Mutating a minibinder against a PemK/MazF family toxin

The target is a PemK/MazF family toxin from a type II toxin-antitoxin system of an uncultured Dubosiella species, possibly just one domain of the protein. The binder is an 86-residue helical minibinder. All structures here are computed, and the effects on binding are estimates that no experiment has tested.

Target sequence: MKNTKKHTYSYKKPEYKKPDRREFHRGEMYWVDMKGTDGNMFKRRPAVIISNDKCNKHSESLTVIPLTSLDEHSRVSEHLPTHVNIMGVQGVKSCAKCEHIAAVEKRHVYEFIRPLREKEIRDITFAACVQIGVF

Starting binder sequence: DERLEELEKAFREVKKYAKEKLKKVKGSSKSGREKRKFVNFLMFAAEWILEKFRQLIDSGDSSDERDEAFYEEALRILRKIKNIFR

The starting design rests on the target through its second and third helices. From helix 2, Phe41, Leu42, Phe44 and Ala45 gather around the target's Phe126 and C-terminal Phe135, while Trp48 lies along the target helix bearing Asp123, Phe126, Ala127 and Val130. From helix 3, Arg76, Ile77 and Lys80 also meet Phe135.

Nearby, the binder's Leu56, Asp61, Arg66, Ala69, Phe70 and Glu73 cover a target loop containing His79, Leu80 and Pro81. Each candidate below adds two binder mutations to the parent sequence, meaning the best design so far, and is compared with it.

1. The variant with Asp61 to Glu and Ala69 to Trp is predicted to behave much like the parent sequence. In the binder's loop, Asp61 hydrogen-bonds to the target's His79, which the longer Glu only grazes. Trp69 extends alanine's contact with the target's Pro81 to Leu80 and Thr82. Gain and loss may cancel, and neither mutation is kept.

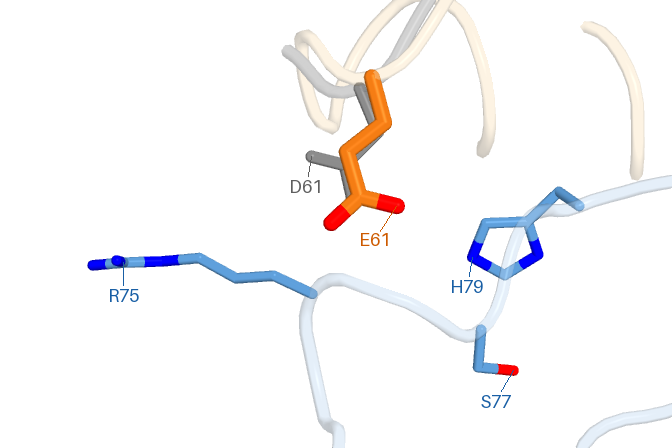
Asp61 to Glu near target Arg75, Ser77 and His79, with the old side chain gray, the new one orange and target residues blue. These views use one predicted model apiece and draw its polar contacts as dashes; the discussion ignores those that don't recur across predictions.

2. With Ala45 to Lys and Glu73 to Pro, the modeled interaction suffers badly. Lys45 forms a salt bridge with the target's Asp123 but gives up Phe135, and the binder shifts, pulling its Trp48 off the target's Phe126 and Ala127. Lysine may be too large for alanine's place between aromatic rings, and proline probably distorts helix 3.

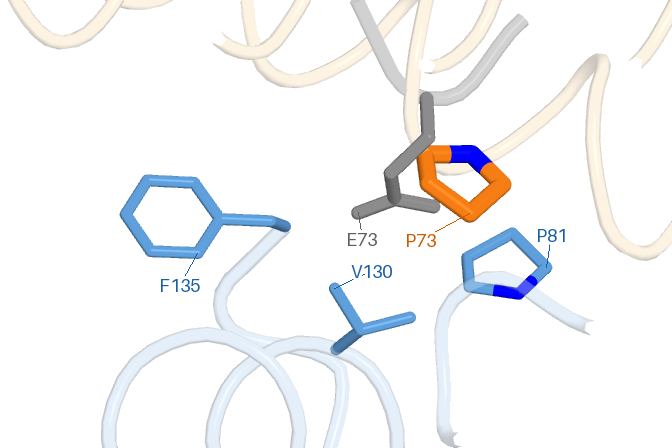
Glu73 to Pro beside target Pro81, Val130 and Phe135.

3. Under Asp61 to Glu and Arg66 to Glu, predicted binding is worse. Glu61 trades the target's His79 for a hydrogen bond to the backbone of Val76. Glu66 hydrogen-bonds to His79 and pairs with the target's Arg75. These bonds look attractive, but exposed polar groups must give up water to form them, so they may yield little.

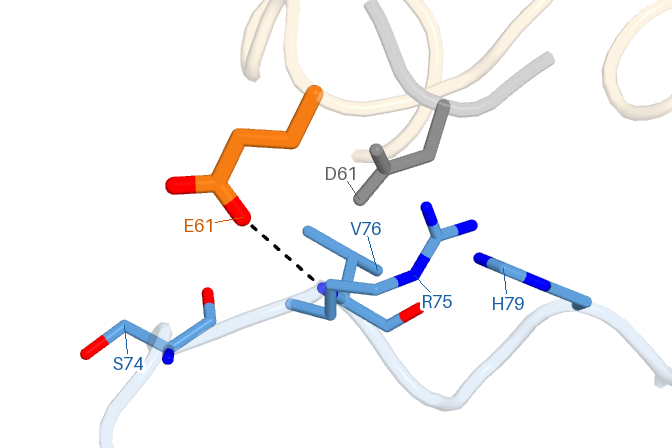
Asp61 to Glu near target Ser74, Arg75, Val76 and His79.

4. Set Phe70 to Arg and Glu73 to Ser against the parent sequence, and the variant is expected to bind far more weakly. No reliable bound arrangement emerges, so new contacts cannot be read. Phe70 ordinarily covers the target's His79, Leu80 and Pro81, a largely nonpolar patch that plausibly resists a charge.

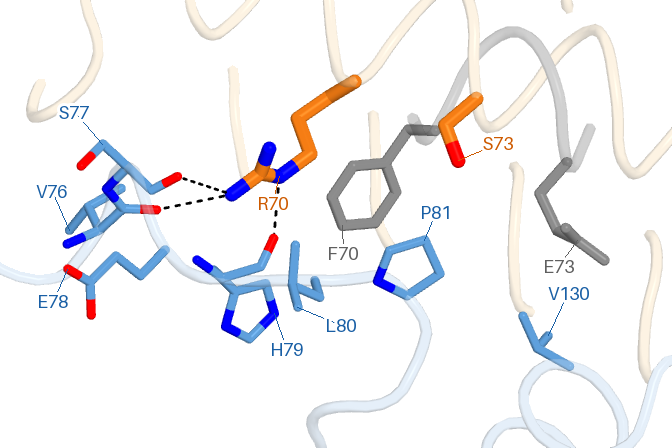
Phe70 to Arg and Glu73 to Ser, with target residues Val76 through Pro81 and Val130.

5. With Phe70 to Ile and Glu73 to Ala, affinity will probably decrease. Ile70 loses the target's Leu80 and only brushes His79 and Pro81, while Ala73 keeps Pro81 but falls short of Val130. Both replacements are nonpolar, which suggests that reach and shape matter too.

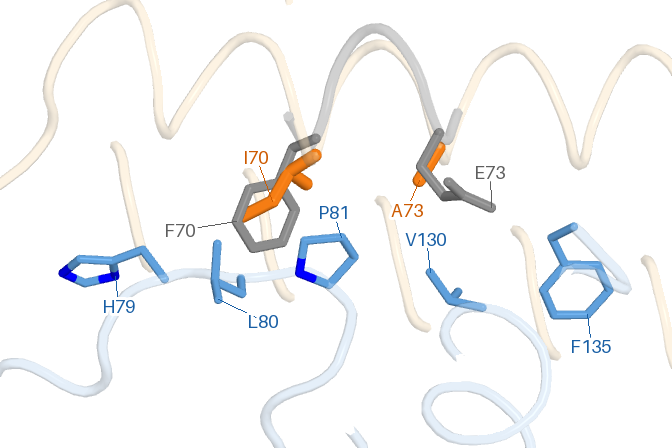
Phe70 to Ile and Glu73 to Ala among target His79, Leu80, Pro81, Val130 and Phe135.

6. The variant carrying Phe41 to Met and Phe44 to Leu is modeled as a severely compromised binder. Both new side chains still touch the target's Phe126, and Leu44 adds Arg122, but Met41 loses Phe135. Removing two rings from an aromatic cluster probably costs more than new backbone hydrogen bonds near the target's C-terminus return.

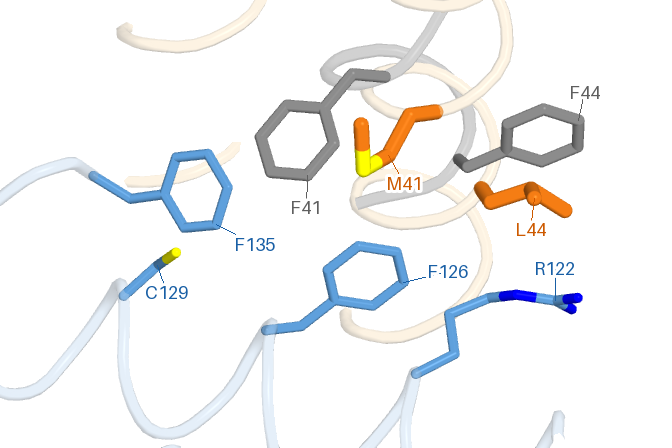
Phe41 to Met and Phe44 to Leu near target Arg122, Phe126, Cys129 and Phe135.

7. After Arg66 to Ile and Ala69 to Gln, the predicted interaction is essentially unaffected. Ile66 leans on the target's His79 as arginine does, so a positive charge seems dispensable there. Gln69 gives up the target's Pro81 and finds no lasting partner. The parent sequence stays unchanged.

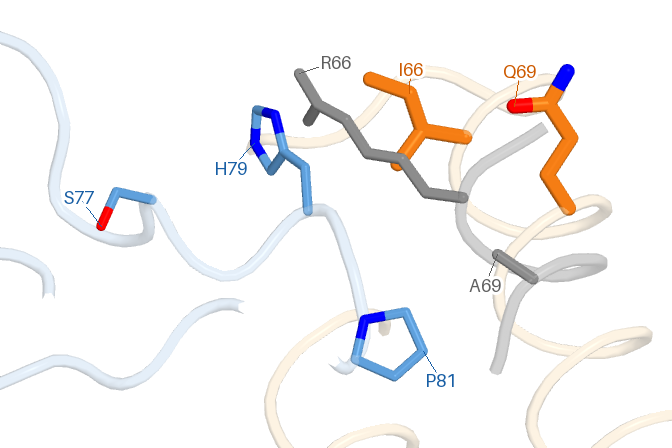
Arg66 to Ile and Ala69 to Gln near target Ser77, His79 and Pro81.

8. Under Phe41 to Trp and Ala45 to Arg, computed binding is far worse. The complex has no dependable placement. Both original residues fit against the target's Phe126 and Phe135, so enlarging them together may overcrowd the site.

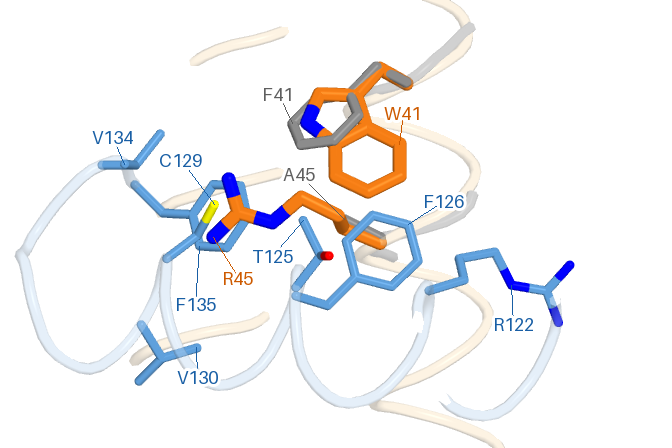
Phe41 to Trp and Ala45 to Arg overlaid on the parent's pose, with target Arg122, Thr125, Phe126, Cys129, Val130, Val134 and Phe135.

9. Compare Leu42 to Ala and Phe70 to Lys with the parent sequence, and the variant is predicted to bind much more weakly. Its position on the target is again uncertain. Shrinking a residue that touches the target's Phe135 while placing a charge against the His79 loop may undermine both patches at once.

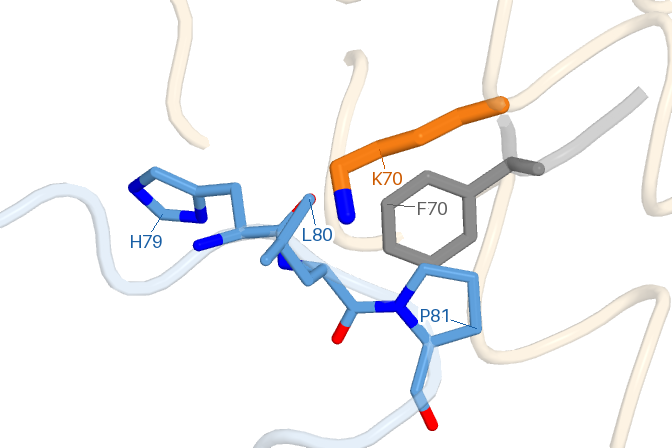
Phe70 to Lys overlaid on the parent's pose, beside target His79, Leu80 and Pro81.

10. With Ala69 to Trp and Glu73 to Val, affinity is expected to increase. Trp69 spreads from the target's Pro81 across Leu80, Thr82 and Val130. Val73 keeps glutamate's contacts with Pro81 and Val130 without bringing a charge to that nonpolar surface. The binder's Arg76 also gains a hydrogen bond to the target's Phe135 backbone.

Trp69 brought no net gain alongside Glu61 in candidate 1, so its value may depend on its partner. Both mutations enter the parent sequence.

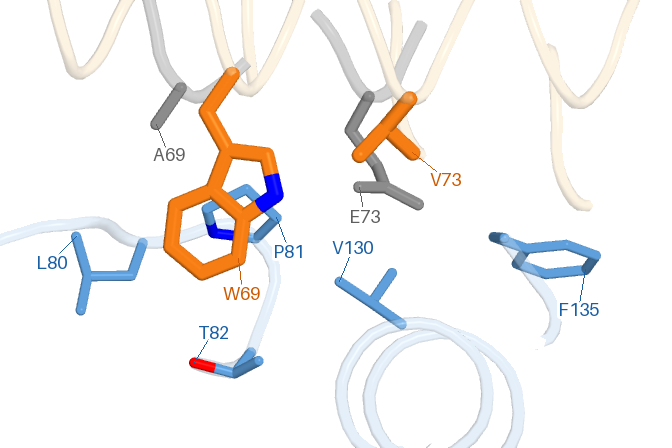
Glu73 to Val and Ala69 to Trp among target Leu80, Pro81, Thr82, Val130 and Phe135.

11. The variant with Phe70 to Met and Ile77 to Val is predicted to be a greatly weakened binder. Val77 still meets the target's Phe135, but Met70 holds only Pro81, losing His79 and Leu80. The binder's Trp48 also leaves the target's Val130. A flexible chain seems a poor substitute for a broad ring.

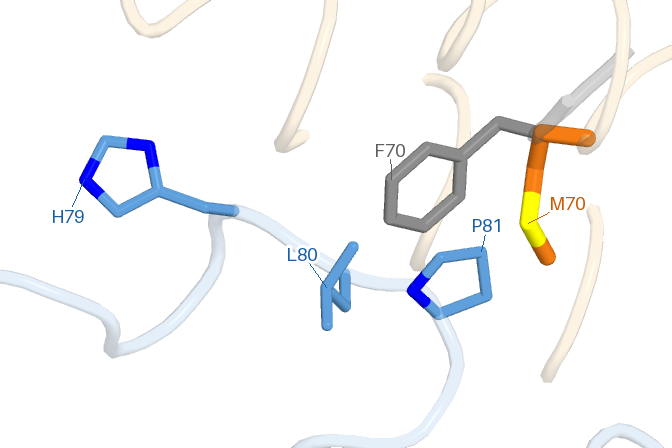
Phe70 to Met beside target His79, Leu80 and Pro81.

12. With Leu56 to Phe and Arg76 to Glu, the computed interaction suffers. Phe56 makes fuller contact with the target's His79 than leucine does. Glu76 stays against the target's Phe135 but loses the backbone hydrogen bond, and its negative charge may be unwelcome near the chain's terminal carboxylate.

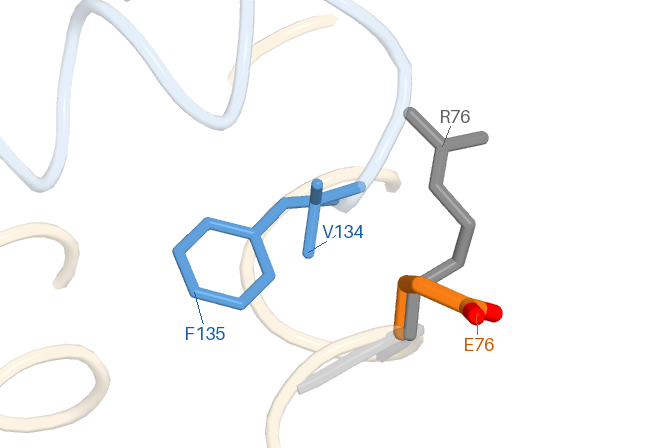
Arg76 to Glu beside target Val134 and Phe135.

13. Under Phe41 to Leu and Arg76 to Lys, modeled binding is worse. Leu41 keeps the target's Phe126 but loses Thr125 and Phe135. Lys76 preserves the positive charge and moves its hydrogen bond to the target's Gly133 backbone. The missing ring is a plausible cause, though the effects cannot be separated.

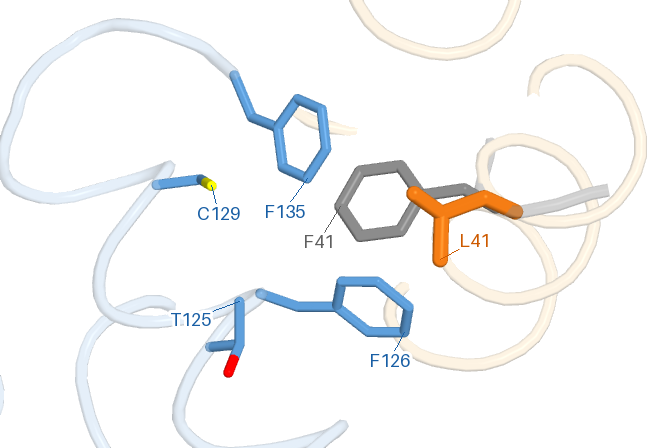
Phe41 to Leu among target Thr125, Phe126, Cys129 and Phe135.

14. Weigh Phe41 to Met and Arg76 to Leu against the parent sequence, and predicted binding is far weaker. Met41 likewise retains only the target's Phe126. Leu76 touches Phe135, but its side chain cannot hydrogen-bond, which may explain the steeper fall than in candidate 13.

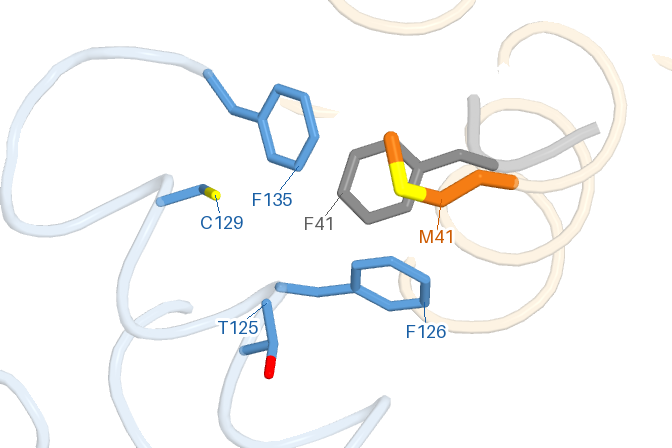
Phe41 to Met among target Thr125, Phe126, Cys129 and Phe135.

15. Given Phe44 to Tyr and Trp69 to Tyr, affinity will probably increase. Tyr44 keeps the target's Phe126 and releases Arg122, while Tyr69 keeps Leu80, Pro81 and Val130 and releases Thr82. The binder's Lys52 now reaches the target's Pro81. Both positions remain aromatic, but the contacts do not clearly explain the gain. Both tyrosines join Val73 in the parent sequence.

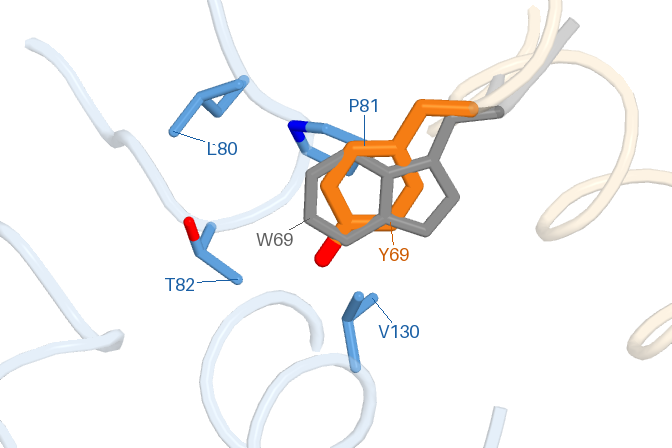
Trp69 to Tyr beside target Leu80, Pro81, Thr82 and Val130.

16. The variant with Leu42 to Ala and Phe70 to Leu is modeled as a much poorer binder. Ala42 still touches the target's Phe135, whereas Leu70 keeps Pro81 but loses His79 and Leu80. The binder's Trp48 and Tyr69 both leave the target's Val130, suggesting that the disturbance spreads.

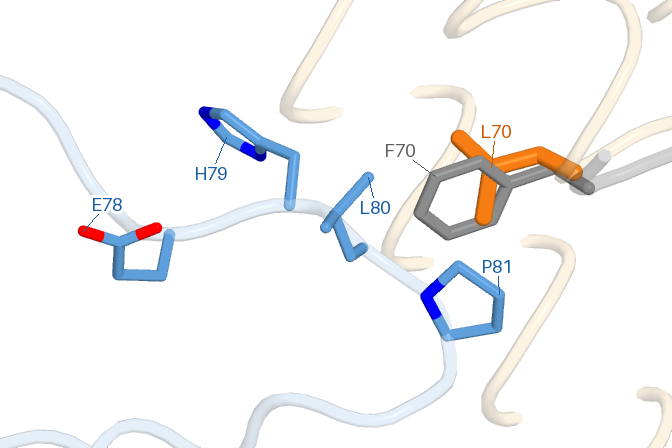
Phe70 to Leu beside target Glu78, His79, Leu80 and Pro81.

17. With Phe41 to Asn and Tyr69 to Phe, the predicted interaction suffers greatly. Small, polar Asn41 loses the target's Phe135 and scarcely reaches Phe126. Phe69 lacks tyrosine's hydroxyl and loses the target's Leu80. Earlier results point toward position 41, although both mutations may contribute.

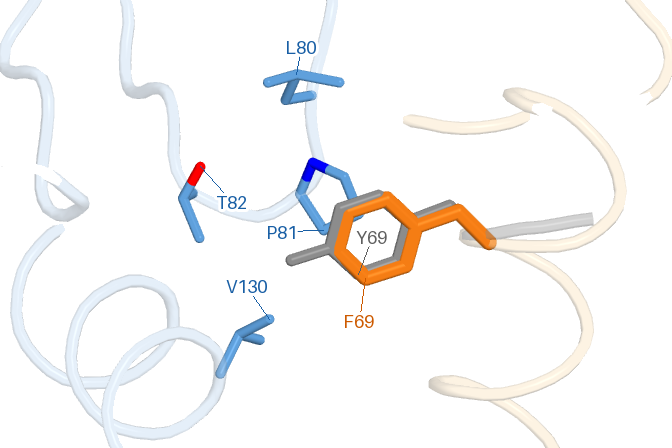
Tyr69 to Phe beside target Leu80, Pro81, Thr82 and Val130.

18. Under Arg66 to Ser and Phe70 to Ile, computed binding is far worse. Ser66 still touches the target's His79 but lacks the hydrogen bond that arginine makes in this parent sequence. Ile70 retains only Pro81, so the target loop probably loses support from both residues.

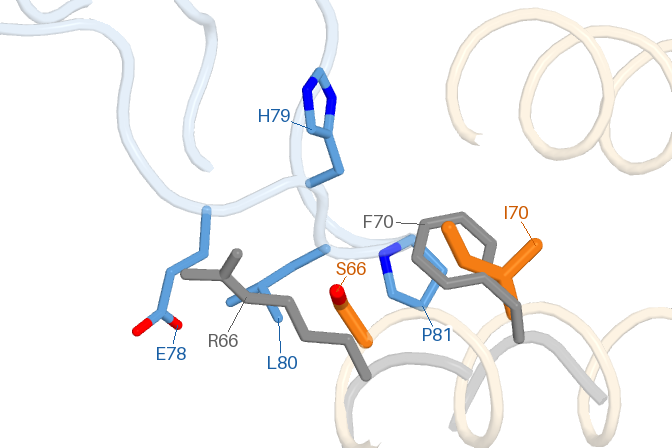
Phe70 to Ile and Arg66 to Ser near target Glu78, His79, Leu80 and Pro81.

The best design overall is candidate 15, which differs from the start by Phe44 to Tyr, Ala69 to Tyr and Glu73 to Val. It is predicted to bind far better than the starting design, with a confidently modeled interface.

Final binder sequence: DERLEELEKAFREVKKYAKEKLKKVKGSSKSGREKRKFVNFLMYAAEWILEKFRQLIDSGDSSDERDEYFYEVALRILRKIKNIFR

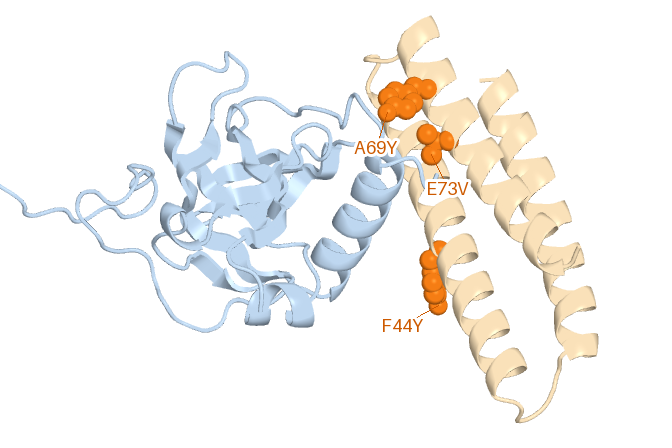
The final complex, with the target pale blue, the binder pale orange and side chains that differ from the start as orange spheres.

The predictions favor a binder that covers two largely nonpolar target patches with aromatic rings. At the target's Phe126 and Phe135, they favor Phe41 bridging both rings, an aromatic residue at 44 and a small Ala45, with Trp48 along the target helix and Leu42 and Ile77 against Phe135. At the target's His79 to Pro81 loop and Val130, they favor Phe70, a tyrosine at 69 and a compact, nonpolar valine at 73.

Polar residues suit the edges. In the final model, the binder's Asp61 and Arg66 hydrogen-bond to the target's His79, Lys52 pairs with Glu78, and Arg76 and Lys80 bond to the C-terminal backbone.

Because mutations come in pairs, each position's role remains an inference. Still, every candidate replacing Phe41 or Phe70 is predicted to bind more weakly, even with another hydrophobic residue. The predictions also argue against long, charged side chains at 45, proline within helix 3, replacing Arg76, and trading nonpolar packing for a new salt bridge.